How does a small antibody hold on to a helical surface where greasy side chains lie interspersed with lysines? Leucine and phenylalanine gain from being covered, while charged groups are costly to take out of water, and a binder has to accommodate both. That is the problem posed by our target, a PIN domain-containing protein from Candidatus Pacearchaeota.

Here is the target sequence, which may be one domain of the protein: MVCLDSDVLINFLRKDAKTILLFGNLKSRKETLSITSINSFELIKGISRSSNMNQAQVLKFLSNFKIYDFNFDSSKKAADIFNDLKSKGEIIELPDIMIASIVIANNERLITKNINHFERISGLNVSDI

And here is our starting binder, a nanobody: EVQLVESGGGLVQPGGSLRLSCAASGRSLSLGVSGWYRQAPGKGRELVAGIAPNGVPFGYADSVKGRFTISRDNAKNTLYLQMNSLRPEDTAVYYCAFFDTEGDIGDIDYPFYWGQGTLVTVSS

Folding the sequences together gives this model.
């Protein structure tokens, strides 16, 4: 199973050719596709800025994915990640920490277009598209 | 109904050349993203090369750069892969794929189409 970051989803909706063929490759491997609830929030929040898709179309698109929640287990992971990065003097946005915590707590791997956001997080299996 | 039919695979010696064809019907390839994938024995399927709706090639795998060329003939609605300087590690089943970007992109299963594949064997 693979977890997709918001930038991957957004580029798919914008018909980015490399991202489209990534989805084709993942589906040909019969990978179950997942996202976090943080990613679903980011897409739904951004509906009016994206192409001509309305809320119903975005919700239909999101229904293709298993959605992992931010819960007590991931909140503990998020706190550990935050404190570790702070001790190193590194600053990463809270949504990215929350996404990483969910992915780690569920033993998934993350695919993102912004690998620099995530590569500093210990224990996260992350790759570029 | 969209259908993709690959042809042109076969047995070839190292250093040889083959041209793969993917004839499409039911939809113009210019209305979407298409590409060639390959799957070697015991390995996962990998993207070899893609071509955008406007005809611009992209996404050549590092192992094939400079040796393979993807192209599309809109009049024949056919996708091509010219494979030169073939190596034993190019041995795989090659698949044509098409994603219809003019369809309902909210259903990610519907717009993907695959051919049945054509076998390429490179051995002496």

We number each chain sequentially, without an antibody numbering scheme. Every structure and binding effect we discuss, however believable, is computed and has not been measured.

At the outset, the nanobody's CDR1, CDR2 and framework gather around the target's Ala17 to Leu21, while its long CDR3 loop stretches across Phe12, Phe23 and Phe61. Each mutant is built on, and compared with, the best design so far, which we call the baseline. Substitutions are always in the binder.

## Mutant 1: T101N and G106R

We begin with two CDR3 substitutions, T101N and G106R. Thr101 makes a backbone hydrogen bond to the target's Lys15, and Gly106 makes one to its Asn64. Carrying both, the modelled complex appears less stable than the baseline.

Arg106 keeps its bond and reaches the target's Met53, but Asn101 only grazes Lys15. The binder's Asp104 also loses its salt bridge to Lys60, and its Ile108 leaves Phe61. The loop may have shifted, though we cannot say which substitution is responsible. We keep neither.

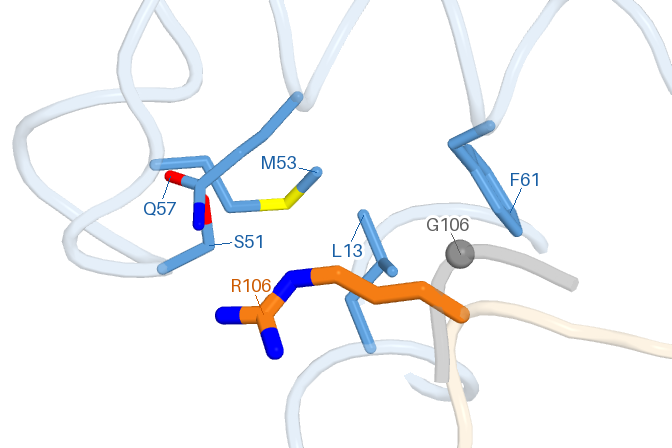
G106R near the target's Met53, Gln57 and Phe61, with the old side chain gray, the new one orange and target residues blue. These views use one predicted model apiece and draw its polar contacts as dashes; the text follows the consensus of the predictions, so the two can differ.

## Mutant 2: V33F

Val33, in CDR1, rests against the target's Ala17, Ile20 and Leu21. With V33F, the binder is predicted to bind far less avidly.

No reliable arrangement of the complex emerges, so we have no new contacts to read. Phenylalanine is hydrophobic too, but its ring is probably too large for the space against this helix. Valine stays.

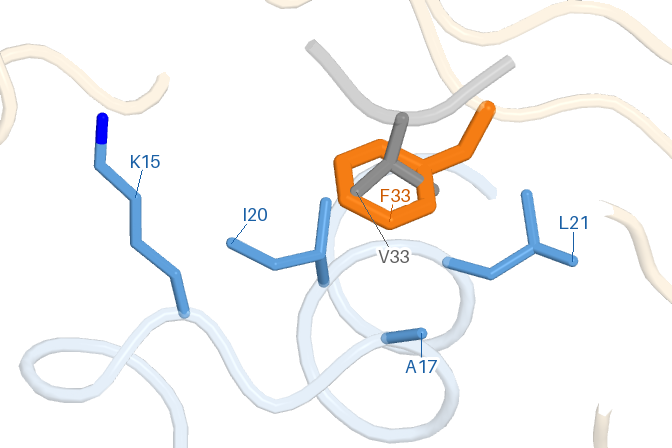
V33F with the target's Lys15, Ala17, Ile20 and Leu21.

## Mutant 3: F112P

Phe112, in CDR3, covers the target's Ile20, Phe23, Gly24 and Lys27. Taken on its own, F112P appears in the prediction to disfavor binding strongly.

Here too the binder's placement is uncertain. Proline removes a broad aromatic face and constrains the backbone, and either could be costly. We retain phenylalanine.

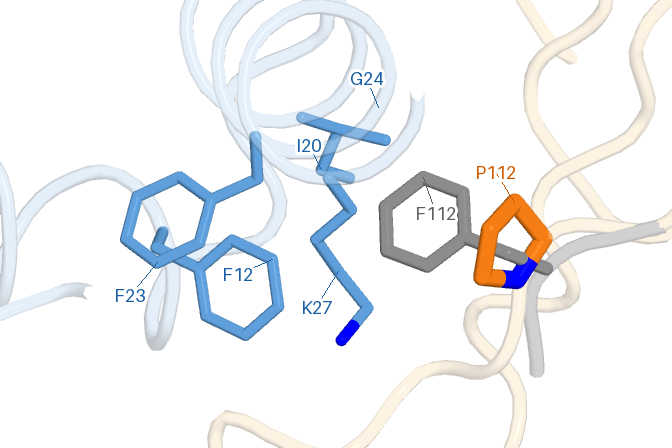
F112P, laid onto the earlier design's pose, with the target's Ile20, Phe23, Gly24 and Lys27.

## Mutant 4: P111N

Next door, Pro111 has no lasting contact with the target. Our prediction for P111N reads: probably a better binder.

Asn111 makes no lasting contact either, although the framework's Tyr37 now touches the target's Gly24. The contacts do little to explain the gain; perhaps a freer backbone lets CDR3 settle more comfortably. P111N enters the baseline.

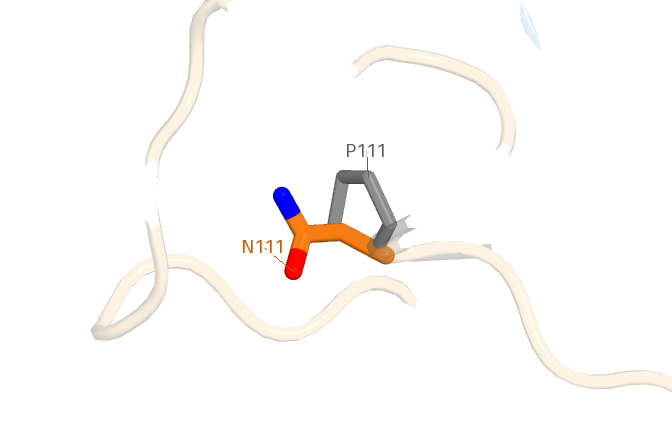
P111N, with no target residue close enough to be drawn.

## Mutant 5: V33Y

Now consider V33Y, replacing the valine that meets the target's Ala17, Ile20 and Leu21. When it is introduced, the predicted complex is much weaker.

Tyr33 hydrogen-bonds to the backbone of Lys15 and still touches Ala17 and Ile20, but gives up Leu21. The binder's Tyr37 and Ile108 lose Gly24 and Phe61, respectively. A new hydrogen bond apparently cannot pay for fitting a ring here, and we keep valine.

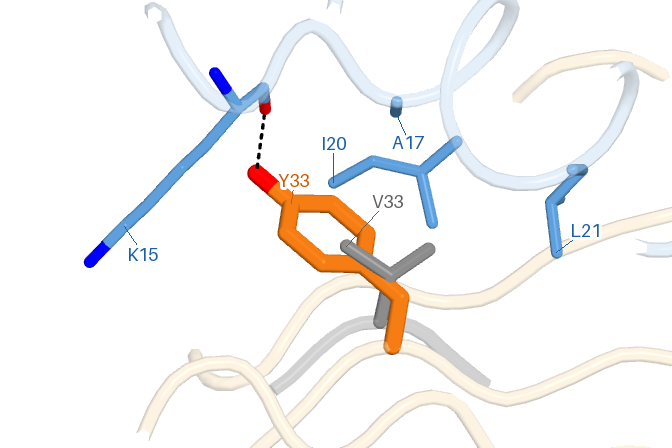
V33Y beside the target's Lys15, Ala17, Ile20 and Leu21.

## Mutant 6: D107E and I108G

In the baseline, Asp107 forms a salt bridge with the target's Lys60, and Ile108 nestles among Phe12, Phe23, Phe61 and Asn64. Carrying D107E and I108G, the computed complex appears less stable.

Both new residues merely brush Asn64, and the binder's Phe112 slips off Ile20. Glycine has no side chain to offer the phenylalanines, which is a plausible cause, but the salt bridge disappears at the same time. Both substitutions are dropped.

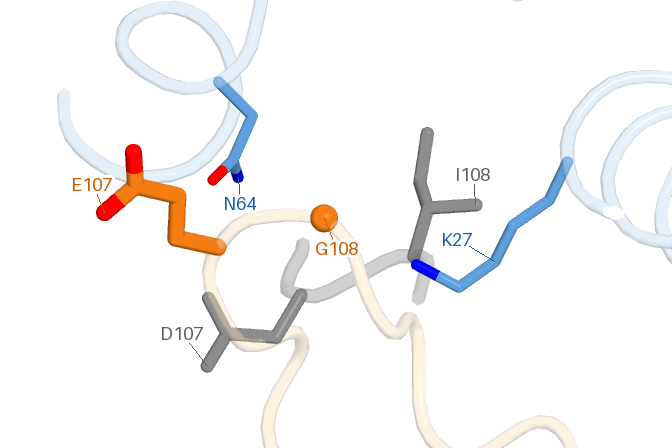
I108G and D107E near the target's Lys27 and Asn64, with the old binder laid onto the new pose.

## Mutant 7: F99L

Phe99, at the base of CDR3, lies against the target's Phe12 and Ile20. With F99L, we expect the binder to bind far less avidly.

Leu99 reaches only Ile20, and the binder's Phe112 loses both Ile20 and Phe23. This suggests that a ring at position 99 both touches the target and supports neighboring binder side chains. The baseline stands.

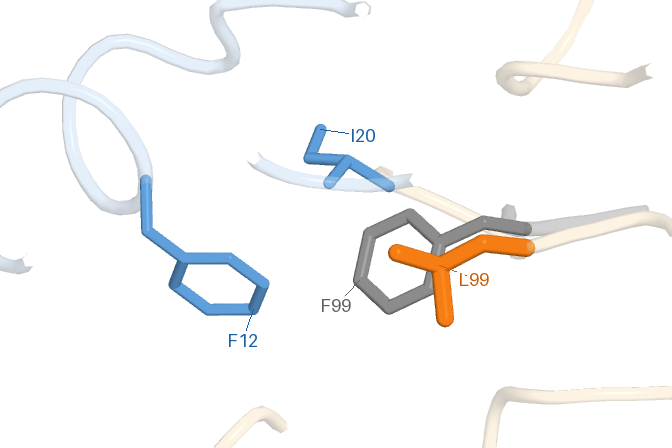
F99L with the target's Phe12 and Ile20.

## Mutant 8: T101D

T101D replaces the threonine that makes a backbone hydrogen bond to the target's Lys15. By itself, it is predicted to disfavor binding.

Asp101 preserves that bond but forms no salt bridge. Elsewhere, the binder's Asp109 settles against Lys27, while its Ile108 loses Phe61. The reason is unclear, though threonine's branched, uncharged side chain may suit the loop better. Threonine remains.

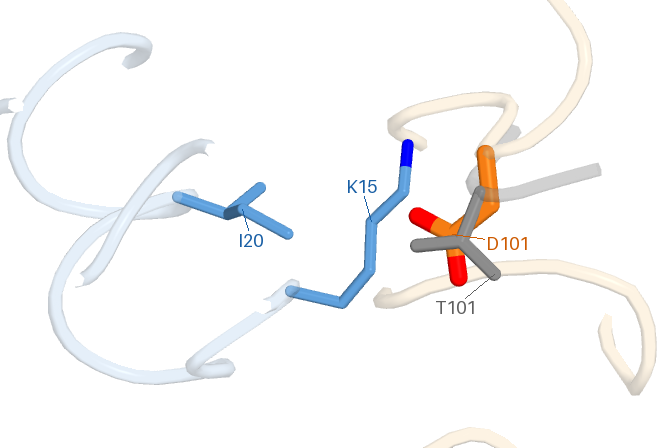
T101D near the target's Lys15 and Ile20.

## Mutant 9: V33W

V33W puts tryptophan where valine touches the target's Ala17, Ile20 and Leu21. The computed verdict: probably a much worse binder.

Trp33 retains only Leu21. The binder's Arg45 loses its backbone hydrogen bond to Arg29, and its Phe58 lets go of Lys18. All three aromatic replacements fare badly, so we infer that space is limited and keep valine.

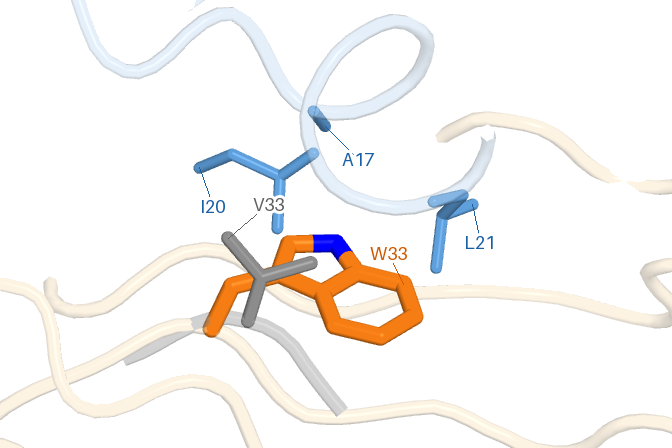
V33W beside the target's Ala17, Ile20 and Leu21.

## Mutant 10: F112Q

Phe112 currently spans the target's Ile20, Phe23 and Gly24. When F112Q is introduced, the modelled complex is weaker.

Gln112 just skims Lys27. The binder's Phe99 trades Phe12 for Leu21 and Gly24, while its Tyr37 and Trp114 both lose Gly24. Glycine leaves a flat spot on a helix, and a ring probably covers it better than a flexible amide can. We leave the baseline alone.

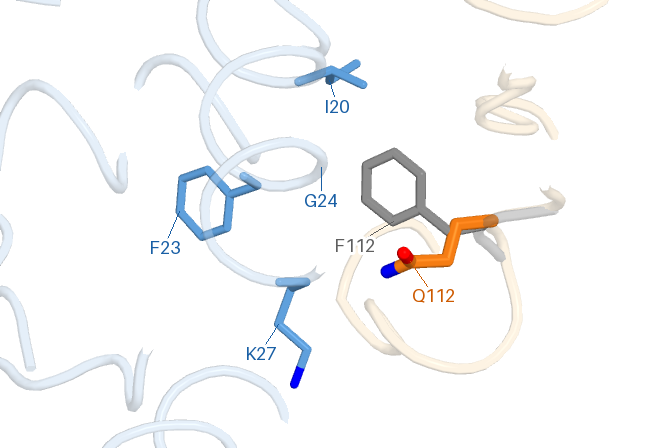
F112Q with the target's Ile20, Phe23, Gly24 and Lys27.

## Mutant 11: F99Y

F99Y adds a hydroxyl to the ring that touches the target's Phe12 and Ile20. Carrying it, the predicted complex appears more stable than the baseline.

Tyr99 keeps both contacts. The backbone hydrogen bond to the target's Asn64 passes from the binder's Gly106 to Ile105, and Thr101 loses its bond to Lys15. Tyrosine preserves the ring that leucine lacked, but we see no hydrogen bond from its hydroxyl to the target, so the gain may be indirect. F99Y joins P111N in the baseline.

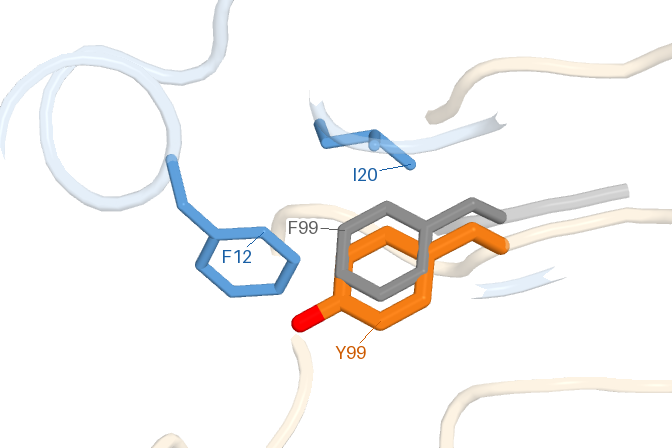
F99Y with the target's Phe12 and Ile20.

## Mutant 12: D104T and D109R

Asp104 and Asp109 form salt bridges with the target's Lys60 and Lys27, respectively. With D104T and D109R, the binder is expected to bind far less avidly.

Both bridges vanish, leaving only glancing contacts, and the binder's Ile105 moves from Leu13 and Phe61 to Met53. Removing two negative charges and adding a positive one probably suits this lysine-rich surface poorly, although we cannot divide the blame. Both aspartates stay.

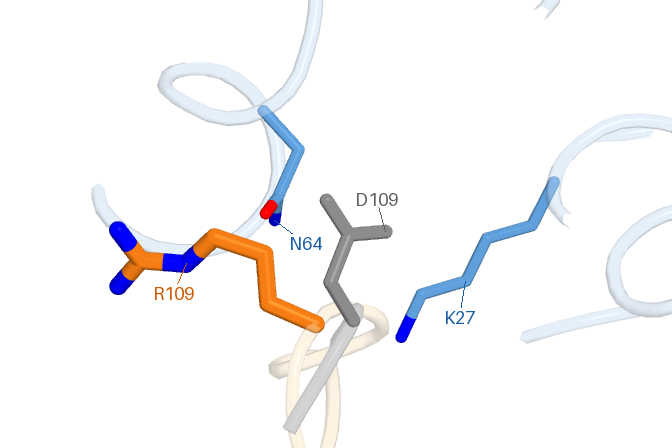
D109R near the target's Lys27 and Asn64.

## Mutant 13: I105Y

Ile105 now leans on the target's Leu13 and Phe61, with a backbone hydrogen bond to Asn64. Taken alone, I105Y appears to disfavor binding in the model.

Tyr105 keeps all of these and adds Met53, so the contacts do not explain the loss. Perhaps the larger ring fits with some strain. We keep isoleucine.

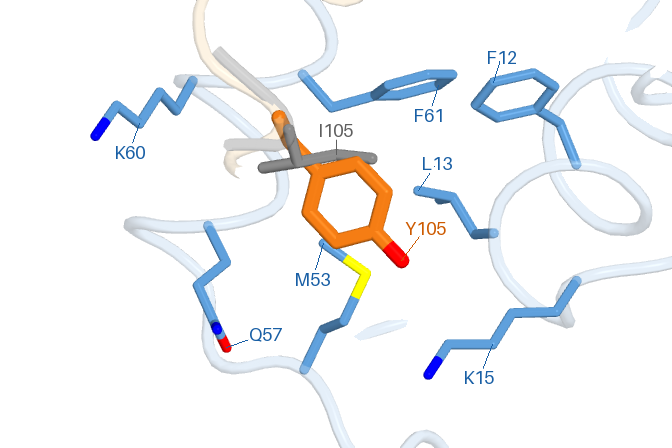
I105Y among the target's Leu13, Met53, Lys60 and Phe61.

## Mutant 14: D109W

Asp109 lies along the target's Lys27 and pairs with its charge. For D109W, the prediction is: probably a neutral change.

Trp109 gives up the salt bridge but touches Phe23, Lys27 and Leu33 of the target. Broad nonpolar contact seems to make up for the ion pair. With no clear gain, aspartate stays in the baseline.

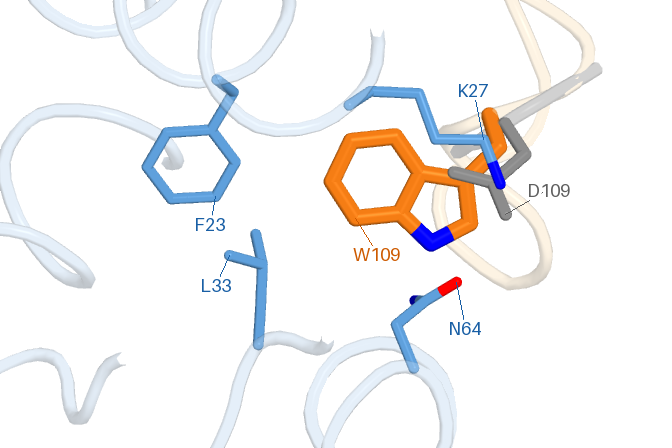
D109W with the target's Phe23, Lys27, Leu33 and Asn64.

## Mutant 15: D109I

D109I replaces that same partner of the target's Lys27 with a branched hydrocarbon. Once it is introduced, the computed complex is weaker.

Ile109 touches only Lys27. The binder's Ile105 loses Phe61, and backbone bonding to Asn64 shifts from Ile105 and Ile108 to Gly106. Isoleucine seems to sacrifice the charge without gaining tryptophan's reach, and we do not keep it.

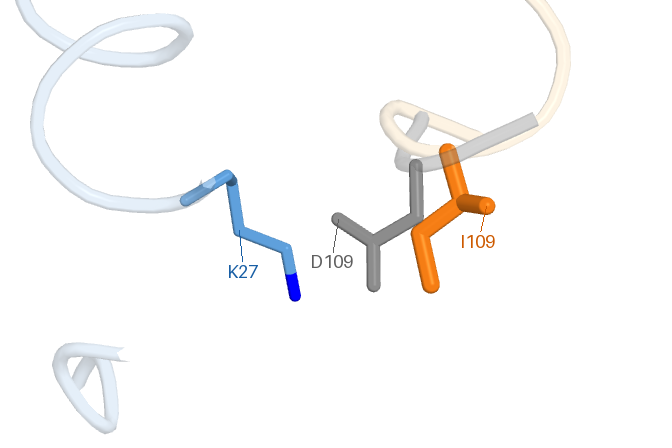
D109I beside the target's Lys27.

## Mutant 16: I108T

Ile108 sits among the target's Phe12, Phe23 and Phe61 and makes a backbone hydrogen bond to Asn64. Carrying I108T, the modelled complex appears less stable than the baseline.

Thr108 hydrogen-bonds to Asn64 and keeps Phe12 and Phe61, but misses Phe23. The binder's Ile105 also loses Phe61. As the glycine mutant hinted, this aromatic cluster probably needs a full hydrophobic side chain. Isoleucine remains.

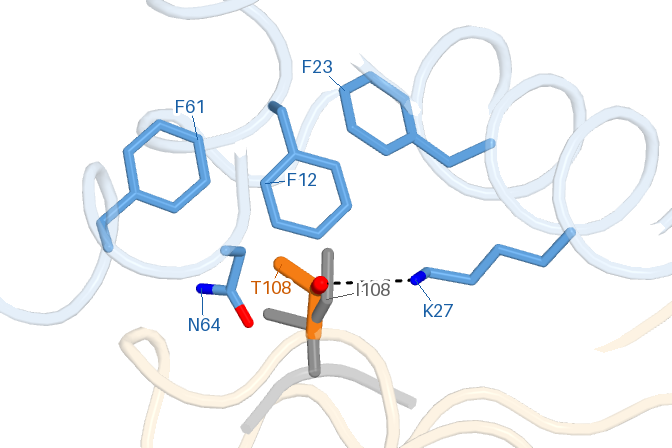
I108T among the target's Phe12, Phe23, Phe61 and Asn64.

## Mutant 17: T101D and F112Q

Now T101D and F112Q come together, where Thr101 touches the target's Lys15 and Phe112 covers Ile20, Phe23 and Gly24. With both, the binder is predicted to bind far less avidly.

Asp101 does form a salt bridge with Lys15 this time, but Gln112 makes only faint contacts, and the binder's Ile105 leaves Leu13 and Phe61. Each substitution was unfavorable alone on an earlier baseline, and the new ion pair apparently cannot replace the lost nonpolar contact. Neither is kept.

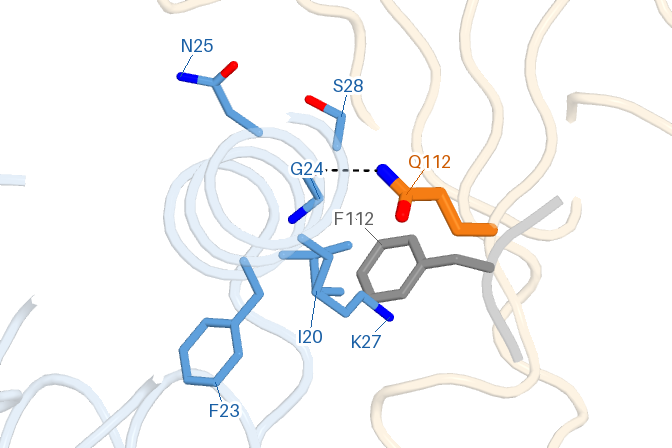
F112Q near the target's Ile20, Phe23, Gly24, Lys27 and Ser28.

## Mutant 18: F58E and G106Q

Phe58, in CDR2, contacts the target's Ala17, Lys18 and Leu21, while Gly106 only brushes Lys60, Ser63 and Asn64. Taken together, F58E and G106Q appear in the prediction to favor binding.

Glu58 retains just Ala17. Gln106 lies against Lys60 and makes a backbone hydrogen bond to Asn64, while the binder's Asp104 loses its salt bridge and its Phe112 loses Ile20. Glutamine may seat the loop better, and glutamate may suit the nearby lysines, although it forms no salt bridge. We cannot credit either alone, and both are carried forward.

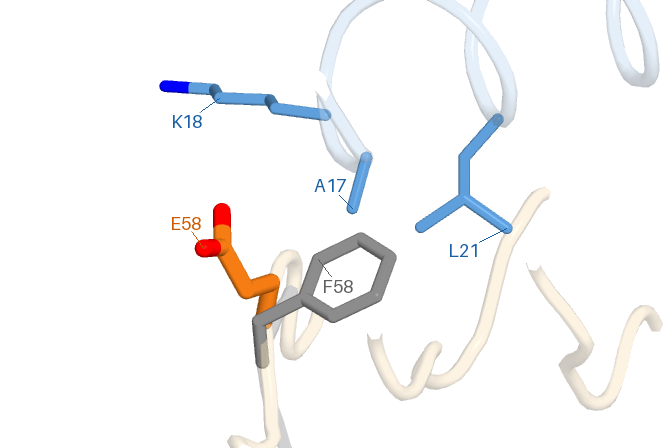
F58E beside the target's Ala17, Lys18 and Leu21.

## What the target asks for

That brings us to the best design overall. It carries F58E, F99Y, G106Q and P111N, has a confidently modelled interface, and is predicted to bind far better than our starting nanobody.

Here is its sequence: EVQLVESGGGLVQPGGSLRLSCAASGRSLSLGVSGWYRQAPGKGRELVAGIAPNGVPEGYADSVKGRFTISRDNAKNTLYLQMNSLRPEDTAVYYCAFYDTEGDIQDIDYNFYWGQGTLVTVSS

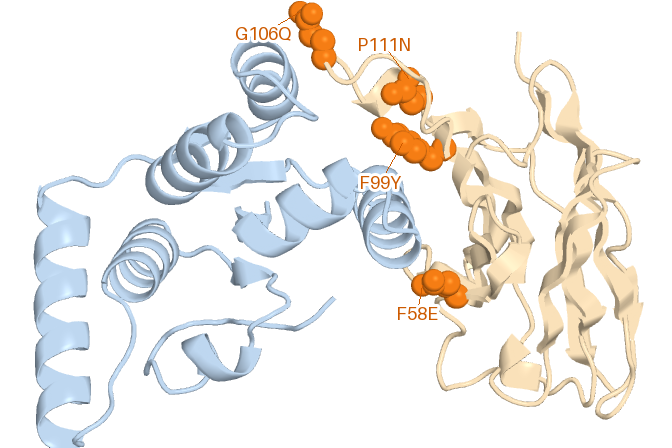
The whole final complex, with the target pale blue, the binder pale orange and the side chains that differ from the start as orange spheres.

So what do the predictions favor? At the center, they favor hydrophobic side chains of the appropriate size: a small valine at binder position 33 against the target's Ala17, Ile20 and Leu21, and isoleucines at 105 and 108 against Phe61 and its neighbors. They favor rings at 99 and 112, with tyrosine meeting Phe12 and Ile20 and phenylalanine covering Phe23 and Gly24. The framework's Tyr37, Arg45, Leu47 and Trp114 also line the target from Leu21 to Arg29, though we never vary them.

Around that center, CDR3 makes backbone hydrogen bonds to the target's Asn64, and the binder's Glu102 and Asp109 pair with Lys15 and Lys27. Tryptophan does about as well as aspartate at 109. The predictions also prefer threonine at 101, asparagine over proline at 111, and Glu58 with Gln106 as a pair.

They argue against rings at 33 or 105, smaller or nonaromatic replacements at 99 and 112, a shortened or polar side chain at 108, and trading the acids at 104 and 109 together for threonine and arginine. Above all, they discourage giving up well-fitted nonpolar contact for the sake of an extra hydrogen bond or salt bridge.